Q: The target is a Zn-ribbon domain-containing OB-fold protein from Actinomycetes, and the binder is a 118-residue nanobody.

Target sequence: MLLDDHPELMPPMTEANRPYWEGCNANELRLQCCSDCATWRFPESPICPNCLGSRSEWLAVSGEATVFSWVVMHQKYFAAVADQAPYLVAMVRLAEGPMMVTTLDIDPADLSIDQPVSLAFRRATATQQIPMFTAVSR

Starting nanobody: QVQLVESGGGLVQAGGSLRLSCVVSGSDISDALMGWYRQAPGKQRELVAAITSRGSTNYVDSVKGRFTISKDNAKKTVYLQMNSLKPEDTADYFCNLAYRSLGGGNVWGQGTQVTVSS

Backbone model:
């Protein structure tokens, strides 16, 4: 479903997180990596949570992650996605350390804690992709 | 074309040591974030160690004090010294290069197998 008519459902797009969104349109998940201690962080912050340094670079992560937790949304809380219920909202842990909230393209009946998942992208609006995760092909 | 070639894997007894090497061709590594990841049978690939362009390092908790990442920019080589190896360290180990520049991507090696016998 394209969200062009529902901009309130998109996460904020700010100058501070612009590299993240530019990365999504380039099929990369770009996150900050501290230049002083190599800690990856998400969401964006001017200060490293590990060493308090202010220097970072926006780099593409591997795309490897595991499922930490999830909920199945049975309620039709938003008209724009009401016909997609039930749907998953998941927390994944990236191989680089950070956690993020995302969606999974996996049947909830097949889902388990610590299951490996891989980064993919889906179109959210006519001009913007967002990250999602899928089952790892064997 | 940027290529990463790992070497130095093998079979080692618990408590032993190995040194992995990753030689990069087709690119300079001085401005890159270099990393070692591992994937054990049936497990997800995880970041083990990373070294920034300025030489700062980070490690996953399970290897701190036992593993050391280093690099030689002139030789375009990244190393992982693995000491006090445990059976839990058994995995395929992969070198990774992440570009700092706009539009850069990840480059992976083919991996080198490390097997730690009990």
């Amino acid at each position: 479903m394209l969200l062009d008519d529902h901009p309130e459902l998109m996460p904020p797009m700010t100058e501070a997180n612009r590299p993240y969104w530019e990365g999504c349109n380039a099929n990369e998940l770009r996150l900050q990596c501290c230049s002083d201690c190599a800690t990856w962080r998400f969401p964006e912050s001017p200060i490293c949570p590990n060493c308090l340094g202010s220097r970072s670079e926006w780099l593409a992560v591997s795309g490897e992650a595991t499922v930490f937790s999830w909920v199945v949304m049975h309620q039709k809380y938003f008209a724009a996605v009401a016909d997609q219920a039930p749907y998953l909202v998941a927390m994944v842990r990236l191989a680089e350390g950070p956690m993020m909230v995302t969606t999974l393209d996996i049947d909830p009946a097949d889902l388990s804690i610590d299951q490996p998942v891989s980064l993919a992208f889906r179109r959210a609006t006519a001009t913007q992709q967002i990250p999602m995760f899928t089952a790892v092909s064997r | 074309q940027v290529q990463l070639v790992e070497s130095g894997g093998g079979l080692v007894q618990a408590g032993g040591s190995l040194r992995l090497s990753c030689v990069v061709s087709g690119s300079d590594i001085s401005d890159a974030l270099m990393g070692w990841y591992r994937q054990a049978p049936g497990k997800q690939r995880e970041l083990v160690a990373a070294i920034t362009s300025r030489g700062s390092t980070n490690y996953v908790d399970s290897v701190k004090g036992r593993f050391t990442i280093s690099k030689d920019n002139a030789k375009k080589t990244v190393y992982l010294q693995m000491n006090s190896l445990k059976p839990e360290d058994t995995a395929d180990y992969f070198c990774n290069l992440a570009y700092r520049s706009l539009g850069g991507g990840n480059v992976w090696g083919q991996g080198t197998q490390v097997t730690v016998s009990s």

Where on the target is the site?

A: It covers several strands and their loops, including target residues Cys33 to Trp40, Glu57 to Thr66, Ala95 and Glu96. Numbering runs sequentially along each chain, without an antibody scheme. The structures and outcomes here are computed rather than measured, so real binding may differ.

Q: What's the likely effect of the binder mutation L33E?

A: Likely a loss in binding. Leu33, in the binder's CDR1, rests against the target's Cys33, Trp40 and Leu59, whereas the glutamate mutant has no reliable placement. A charge probably suits this largely nonpolar patch poorly. Leucine stays.

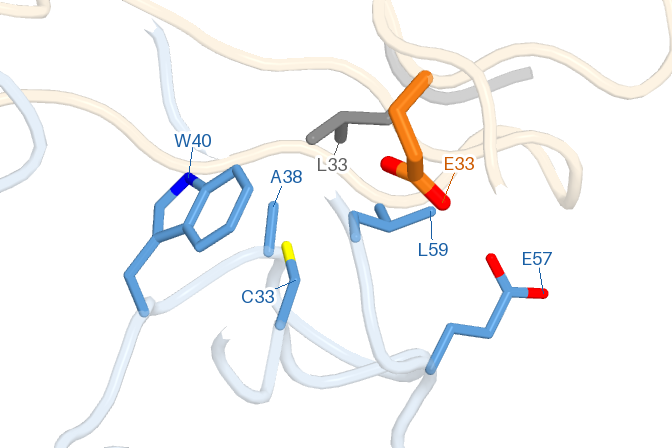
L33E near target Cys33, Trp40 and Leu59, with the old side chain gray, the new one orange and target residues blue. The close-ups each come from a single predicted structure, whose polar contacts are dashed; some don't hold up in repeat predictions, and the text doesn't count them.

Q: Does L33F make the binder bind the target better?

A: Yes, predicted binding goes up. Phenylalanine keeps the contacts with target Cys33 and Leu59 and exchanges Trp40 for Glu57. Its broad, flat ring may cover these strands more fully than leucine does. This mutant becomes the parent sequence, on which further mutations are made.

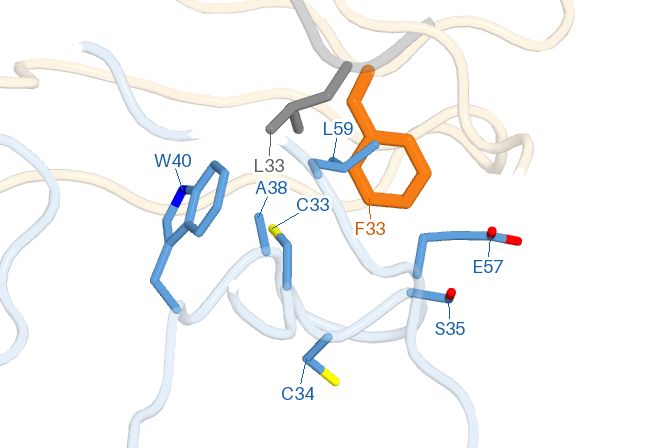
L33F among target Cys33, Trp40, Glu57 and Leu59.

Q: Would the binder bind better or worse after N58Q?

A: Much worse, according to the prediction. Asn58 in CDR2 lies against target Ala38 and hydrogen-bonds to Thr39. Glutamine leaves the binding mode uncertain. It offers the same amide, but an extra methylene may carry that group past its partner. Asparagine is kept.

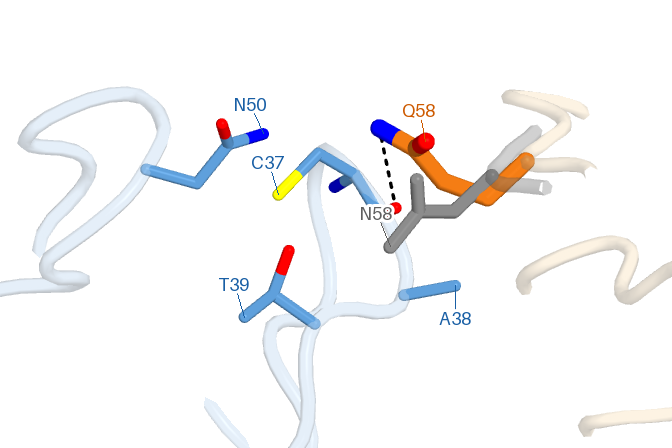
N58Q beside target Cys37, Ala38 and Thr39.

Q: How does R100Y look for binding?

A: Very poor; modelled binding deteriorates sharply. In the parent sequence, Arg100 of CDR3 leans on target Glu57, while the mutant cannot be placed with confidence. A stiff, neutral ring is presumably a poor substitute for a flexible, positive side chain beside an acid. Arginine remains.

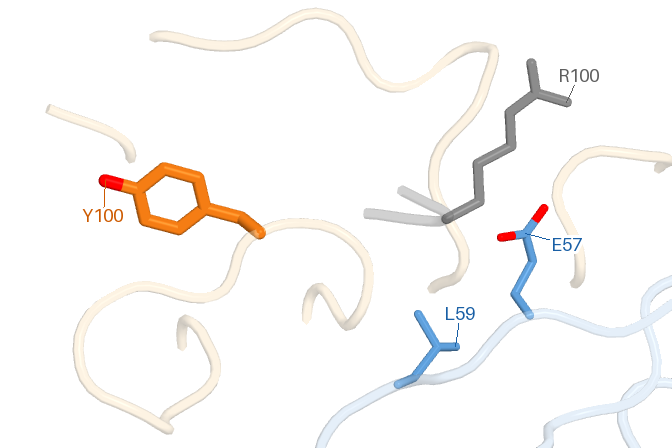
R100Y laid onto the parent's pose, with target Glu57 and Leu59.

Q: How does the S56V mutant fare against the parent sequence?

A: It is predicted to fare far worse. Ser56 in CDR2 touches target Asp36 and hydrogen-bonds to its backbone. With valine, no dependable arrangement emerges, perhaps because its branched side chain crowds the target's loop. The mutation is dropped.

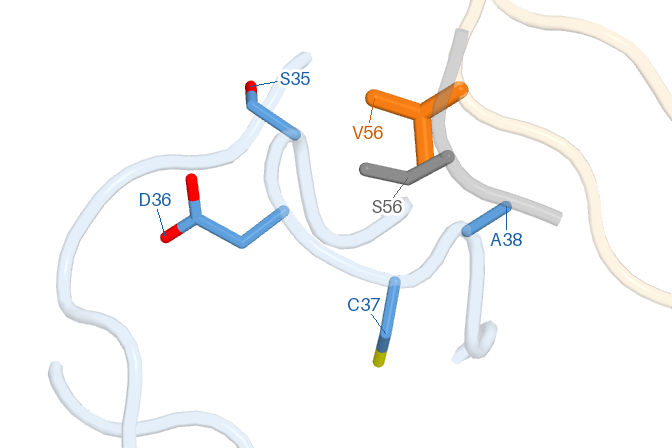
S56V next to target Ser35, Asp36, Cys37 and Ala38.

Q: What's the likely effect of N58Y?

A: Likely a large loss in binding. The small amide that meets target Ala38 and Thr39 gives way to a bulky ring, and the complex becomes uncertain. Tyrosine can hydrogen-bond, but its hydroxyl probably lies too far out to stand in for asparagine, which stays.

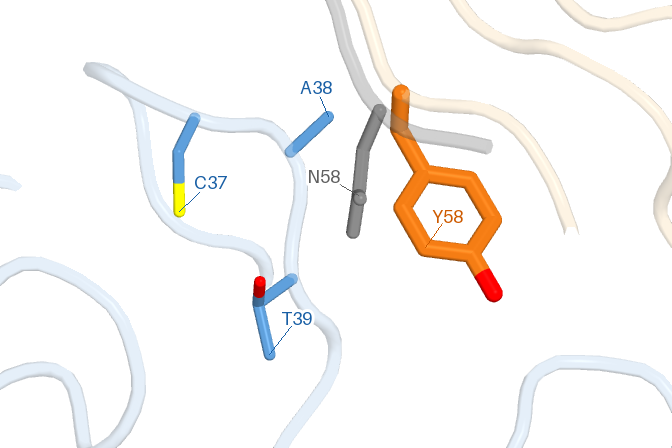
N58Y with target Cys37, Ala38 and Thr39.

Q: Does G105N improve binding?

A: No, it is expected to bind worse. Gly105 in CDR3 only grazes target Glu28, and the mutant has no trustworthy pose, so the contacts explain little. The loop may need glycine's backbone freedom here. The parent sequence stands.

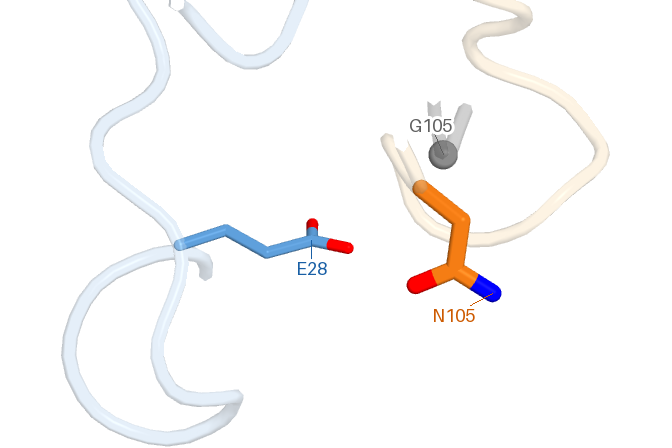
G105N near target Glu28.

Q: Would binding be better or worse after N106Y?

A: Far worse, in the model. Asn106 in CDR3 hydrogen-bonds to the backbone of target Ala60, and with tyrosine the binder's position is unresolved. A large ring may not fit where a short polar group approaches the main chain. Asparagine is retained.

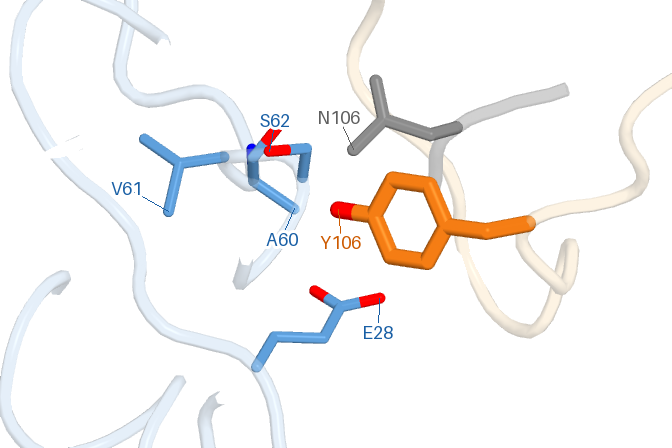
N106Y laid onto the parent's pose, with target Glu28, Ala60, Val61 and Ser62.

Q: How does F33M look for binding?

A: Very poor, with a steep predicted decline. The binder's Phe33 sits against target Cys33, Glu57 and Leu59, but methionine yields no convincing complex. Since methionine is also nonpolar, shape and rigidity seem to matter as well as hydrophobicity. The ring stays.

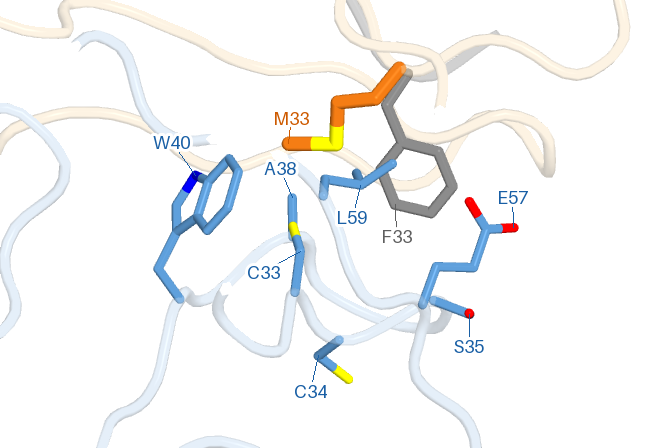
F33M among target Cys33, Trp40, Glu57 and Leu59.

Q: How does N106Q fare compared with the parent sequence?

A: It fares much worse in the prediction. Asparagine's hydrogen bond to the target's Ala60 backbone has no reliable counterpart, because the mutant's pose is uncertain. As at binder position 58, the amide's reach appears to matter, and the shorter residue is kept.

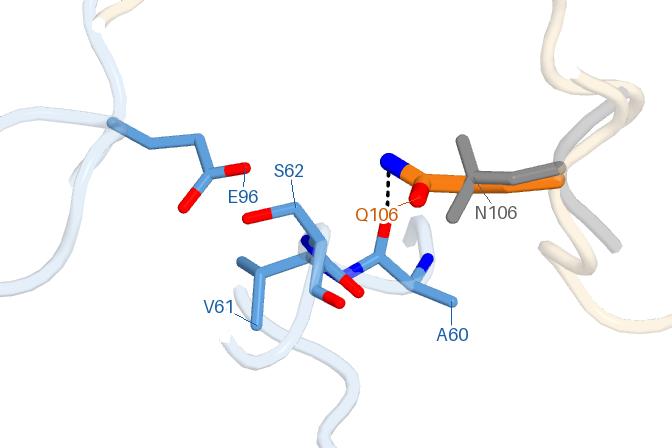
N106Q beside target Ala60, Val61, Ser62 and Glu96.

Q: Does F33R make the binder bind better?

A: No, computed binding falls a long way, and the mutant finds no clear placement. Arginine could in principle pair with target Glu57, but phenylalanine also covers target Cys33 and Leu59, where a charge of either sign seems unwelcome. Phenylalanine remains.

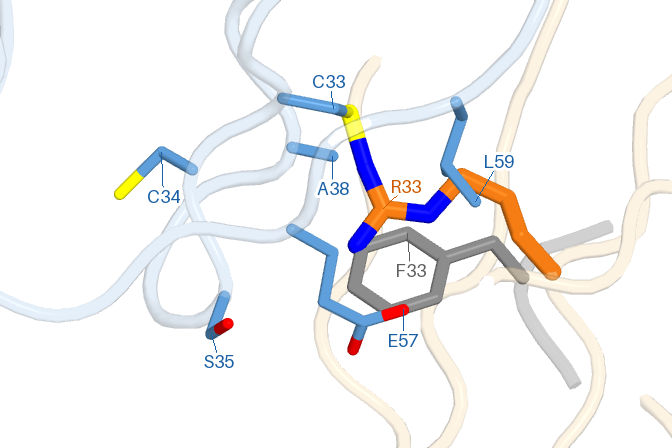
F33R with target Cys33, Ser35, Glu57 and Leu59.

Q: Would the binder do better or worse with Y99S?

A: Better, by prediction. Both tyrosine and serine at this CDR3 position only brush target Leu59, but elsewhere the binder's Gly104 gains a backbone-to-backbone hydrogen bond with target Ala60. Removing the ring may let the loop settle differently. Y99S joins L33F in the parent sequence.

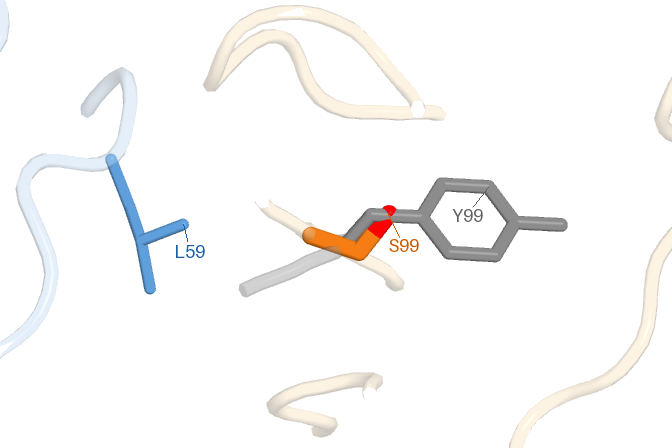
Y99S near target Leu59.

Q: How does S99G look for binding?

A: Very poor; expected binding drops sharply. Where serine skims target Leu59, glycine makes a main-chain hydrogen bond with target Ala60. Binder Ser53 also gains a hydrogen bond to target Glu57, and binder Ser101 meets target Arg30. However, binder Gly104 loses its bond to Ala60, and binder Phe33 loses a contact with target Ser35.

These exchanges do not clearly explain so large a drop, though glycine may make the loop too flexible. Serine stays.

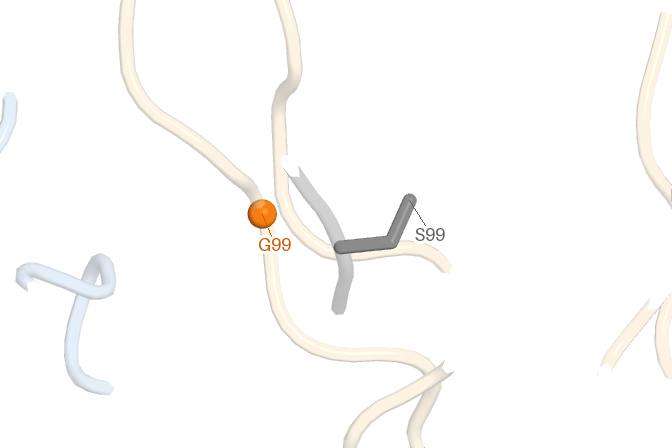
S99G with the old binder laid onto the new pose, and no target residue close enough to be drawn.

Q: How does the S56G mutant fare against the parent sequence?

A: It is predicted to fare far better. Serine's hydrogen bond to the target's Asp36 backbone disappears, and glycine has only faint contact with target Asp36, Cys37 and Ala38, so contacts alone do not account for the gain. Taken with the valine result, it suggests that this CDR2 turn benefits from minimal bulk or from backbone angles that glycine adopts easily. S56G is carried forward.

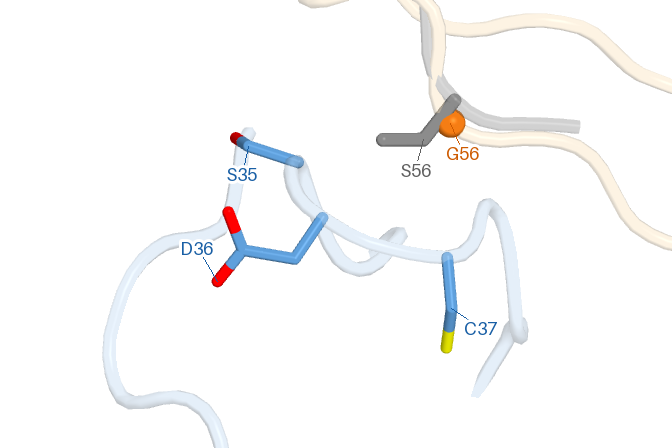
S56G beside target Ser35, Asp36 and Cys37.

Q: What's the likely effect of R54K?

A: Likely no real change. Arg54 in CDR2 touches target Ser35 and Arg55 and forms a salt bridge with target Asp36, while lysine scarcely reaches Ser35. Losing the bridge may be offset by less repulsion from target Arg55, and by new backbone hydrogen bonds from binder Arg100 to target Arg30 and binder Gly104 to target Glu28. The parent sequence keeps arginine.

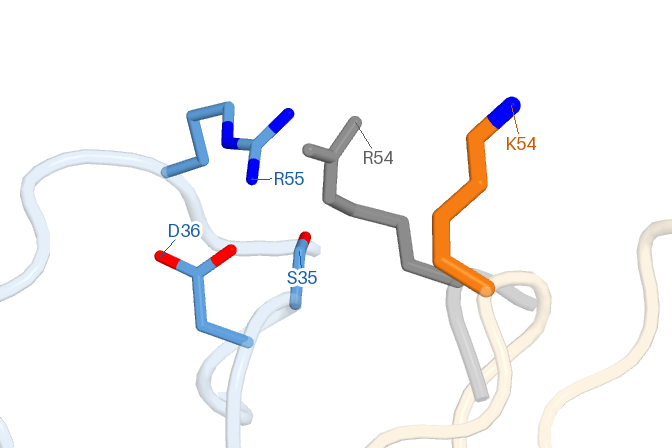
R54K with target Ser35, Asp36 and Arg55.

Q: Does G104P help the binder bind?

A: No, it is modelled to bind worse. Glycine and proline at this CDR3 position both make only glancing contact with target Glu28, which leaves the loss unexplained. Proline restricts the backbone and lacks an amide hydrogen, and either could disturb the loop. Glycine is retained.

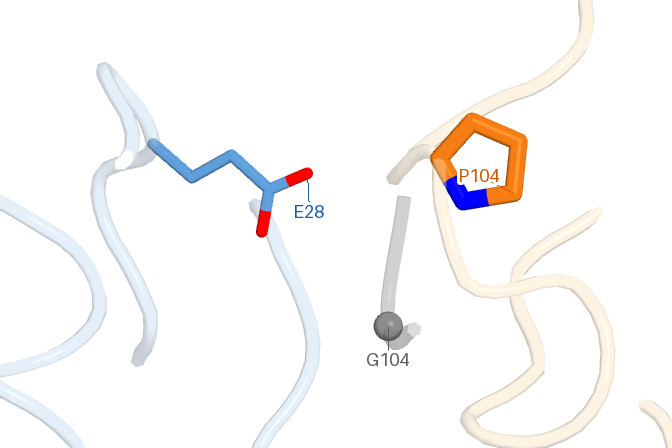
G104P near target Glu28, with the old binder laid onto the new pose.

Q: Would binding be better or worse after R100S?

A: Worse, the prediction suggests. In the current parent sequence, Arg100 forms a salt bridge with target Glu57 and hydrogen-bonds to the backbone of target Trp58. Serine hardly reaches target Trp58 and Leu59. Binder Ser101 gains a main-chain bond with Trp58, but that apparently cannot replace arginine's length and charge. Arginine stays.

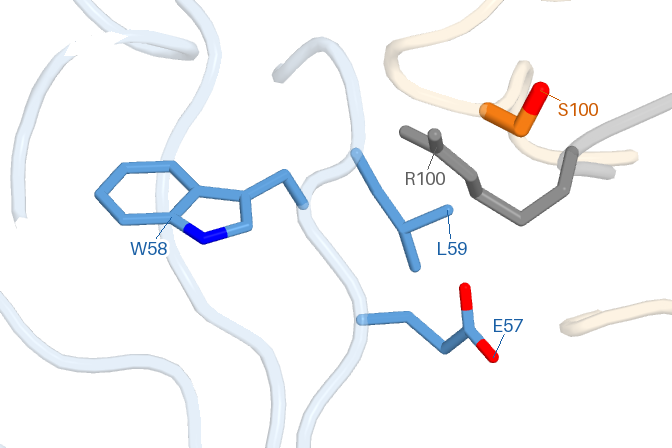
R100S beside target Glu57, Trp58 and Leu59.

Q: How does N58M look for binding?

A: Poor; predicted binding weakens. Methionine still rests on target Ala38 but loses the hydrogen bond to Thr39. Together with glutamine and tyrosine, this points to a need for both polarity and short reach, and the mutation is not kept.

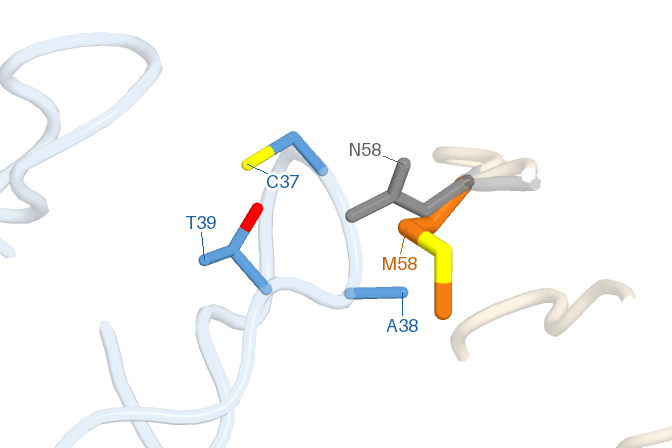
N58M next to target Cys37, Ala38 and Thr39.

Q: Which design comes out best overall?

A: The one carrying L33F, S56G and Y99S. It is predicted to bind far better than the starting nanobody, and its interface is modelled with confidence.

Final sequence: QVQLVESGGGLVQAGGSLRLSCVVSGSDISDAFMGWYRQAPGKQRELVAAITSRGGTNYVDSVKGRFTISKDNAKKTVYLQMNSLKPEDTADYFCNLASRSLGGGNVWGQGTQVTVSS

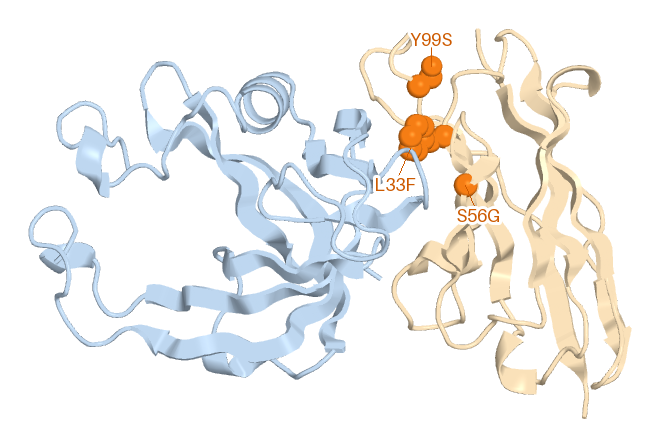
The whole final complex, with the target pale blue, the binder pale orange and the side chains that differ from the start as orange spheres.

Q: What does this target want from a binder?

A: The predictions favor an aromatic ring at binder position 33, covering target Cys33, Ser35, Glu57 and Leu59. They favor short amides at binder positions 58 and 106, bonding to target Thr39 and the Ala60 backbone, and a long, positive arginine at 100 facing target Glu57. Glycine does best at binder position 56 and serine at 99, although neither makes much contact, while 54 accepts arginine or lysine.

The framework also carries part of the modelled interface, though no mutant tests it. Binder Tyr37 and Leu47 meet target Ala95 and Glu96, binder Gln44 and Arg45 engage the region around target Glu64, and binder Trp108 rests on target Ser62.

In the binder, the predictions argue against a charge or methionine at 33, longer side chains at 58 and 106, valine at 56, and tyrosine or serine at 100. They also call for care with the CDR3 backbone, since putting glycine at 99, proline at 104 or asparagine at 105 lowers expected binding.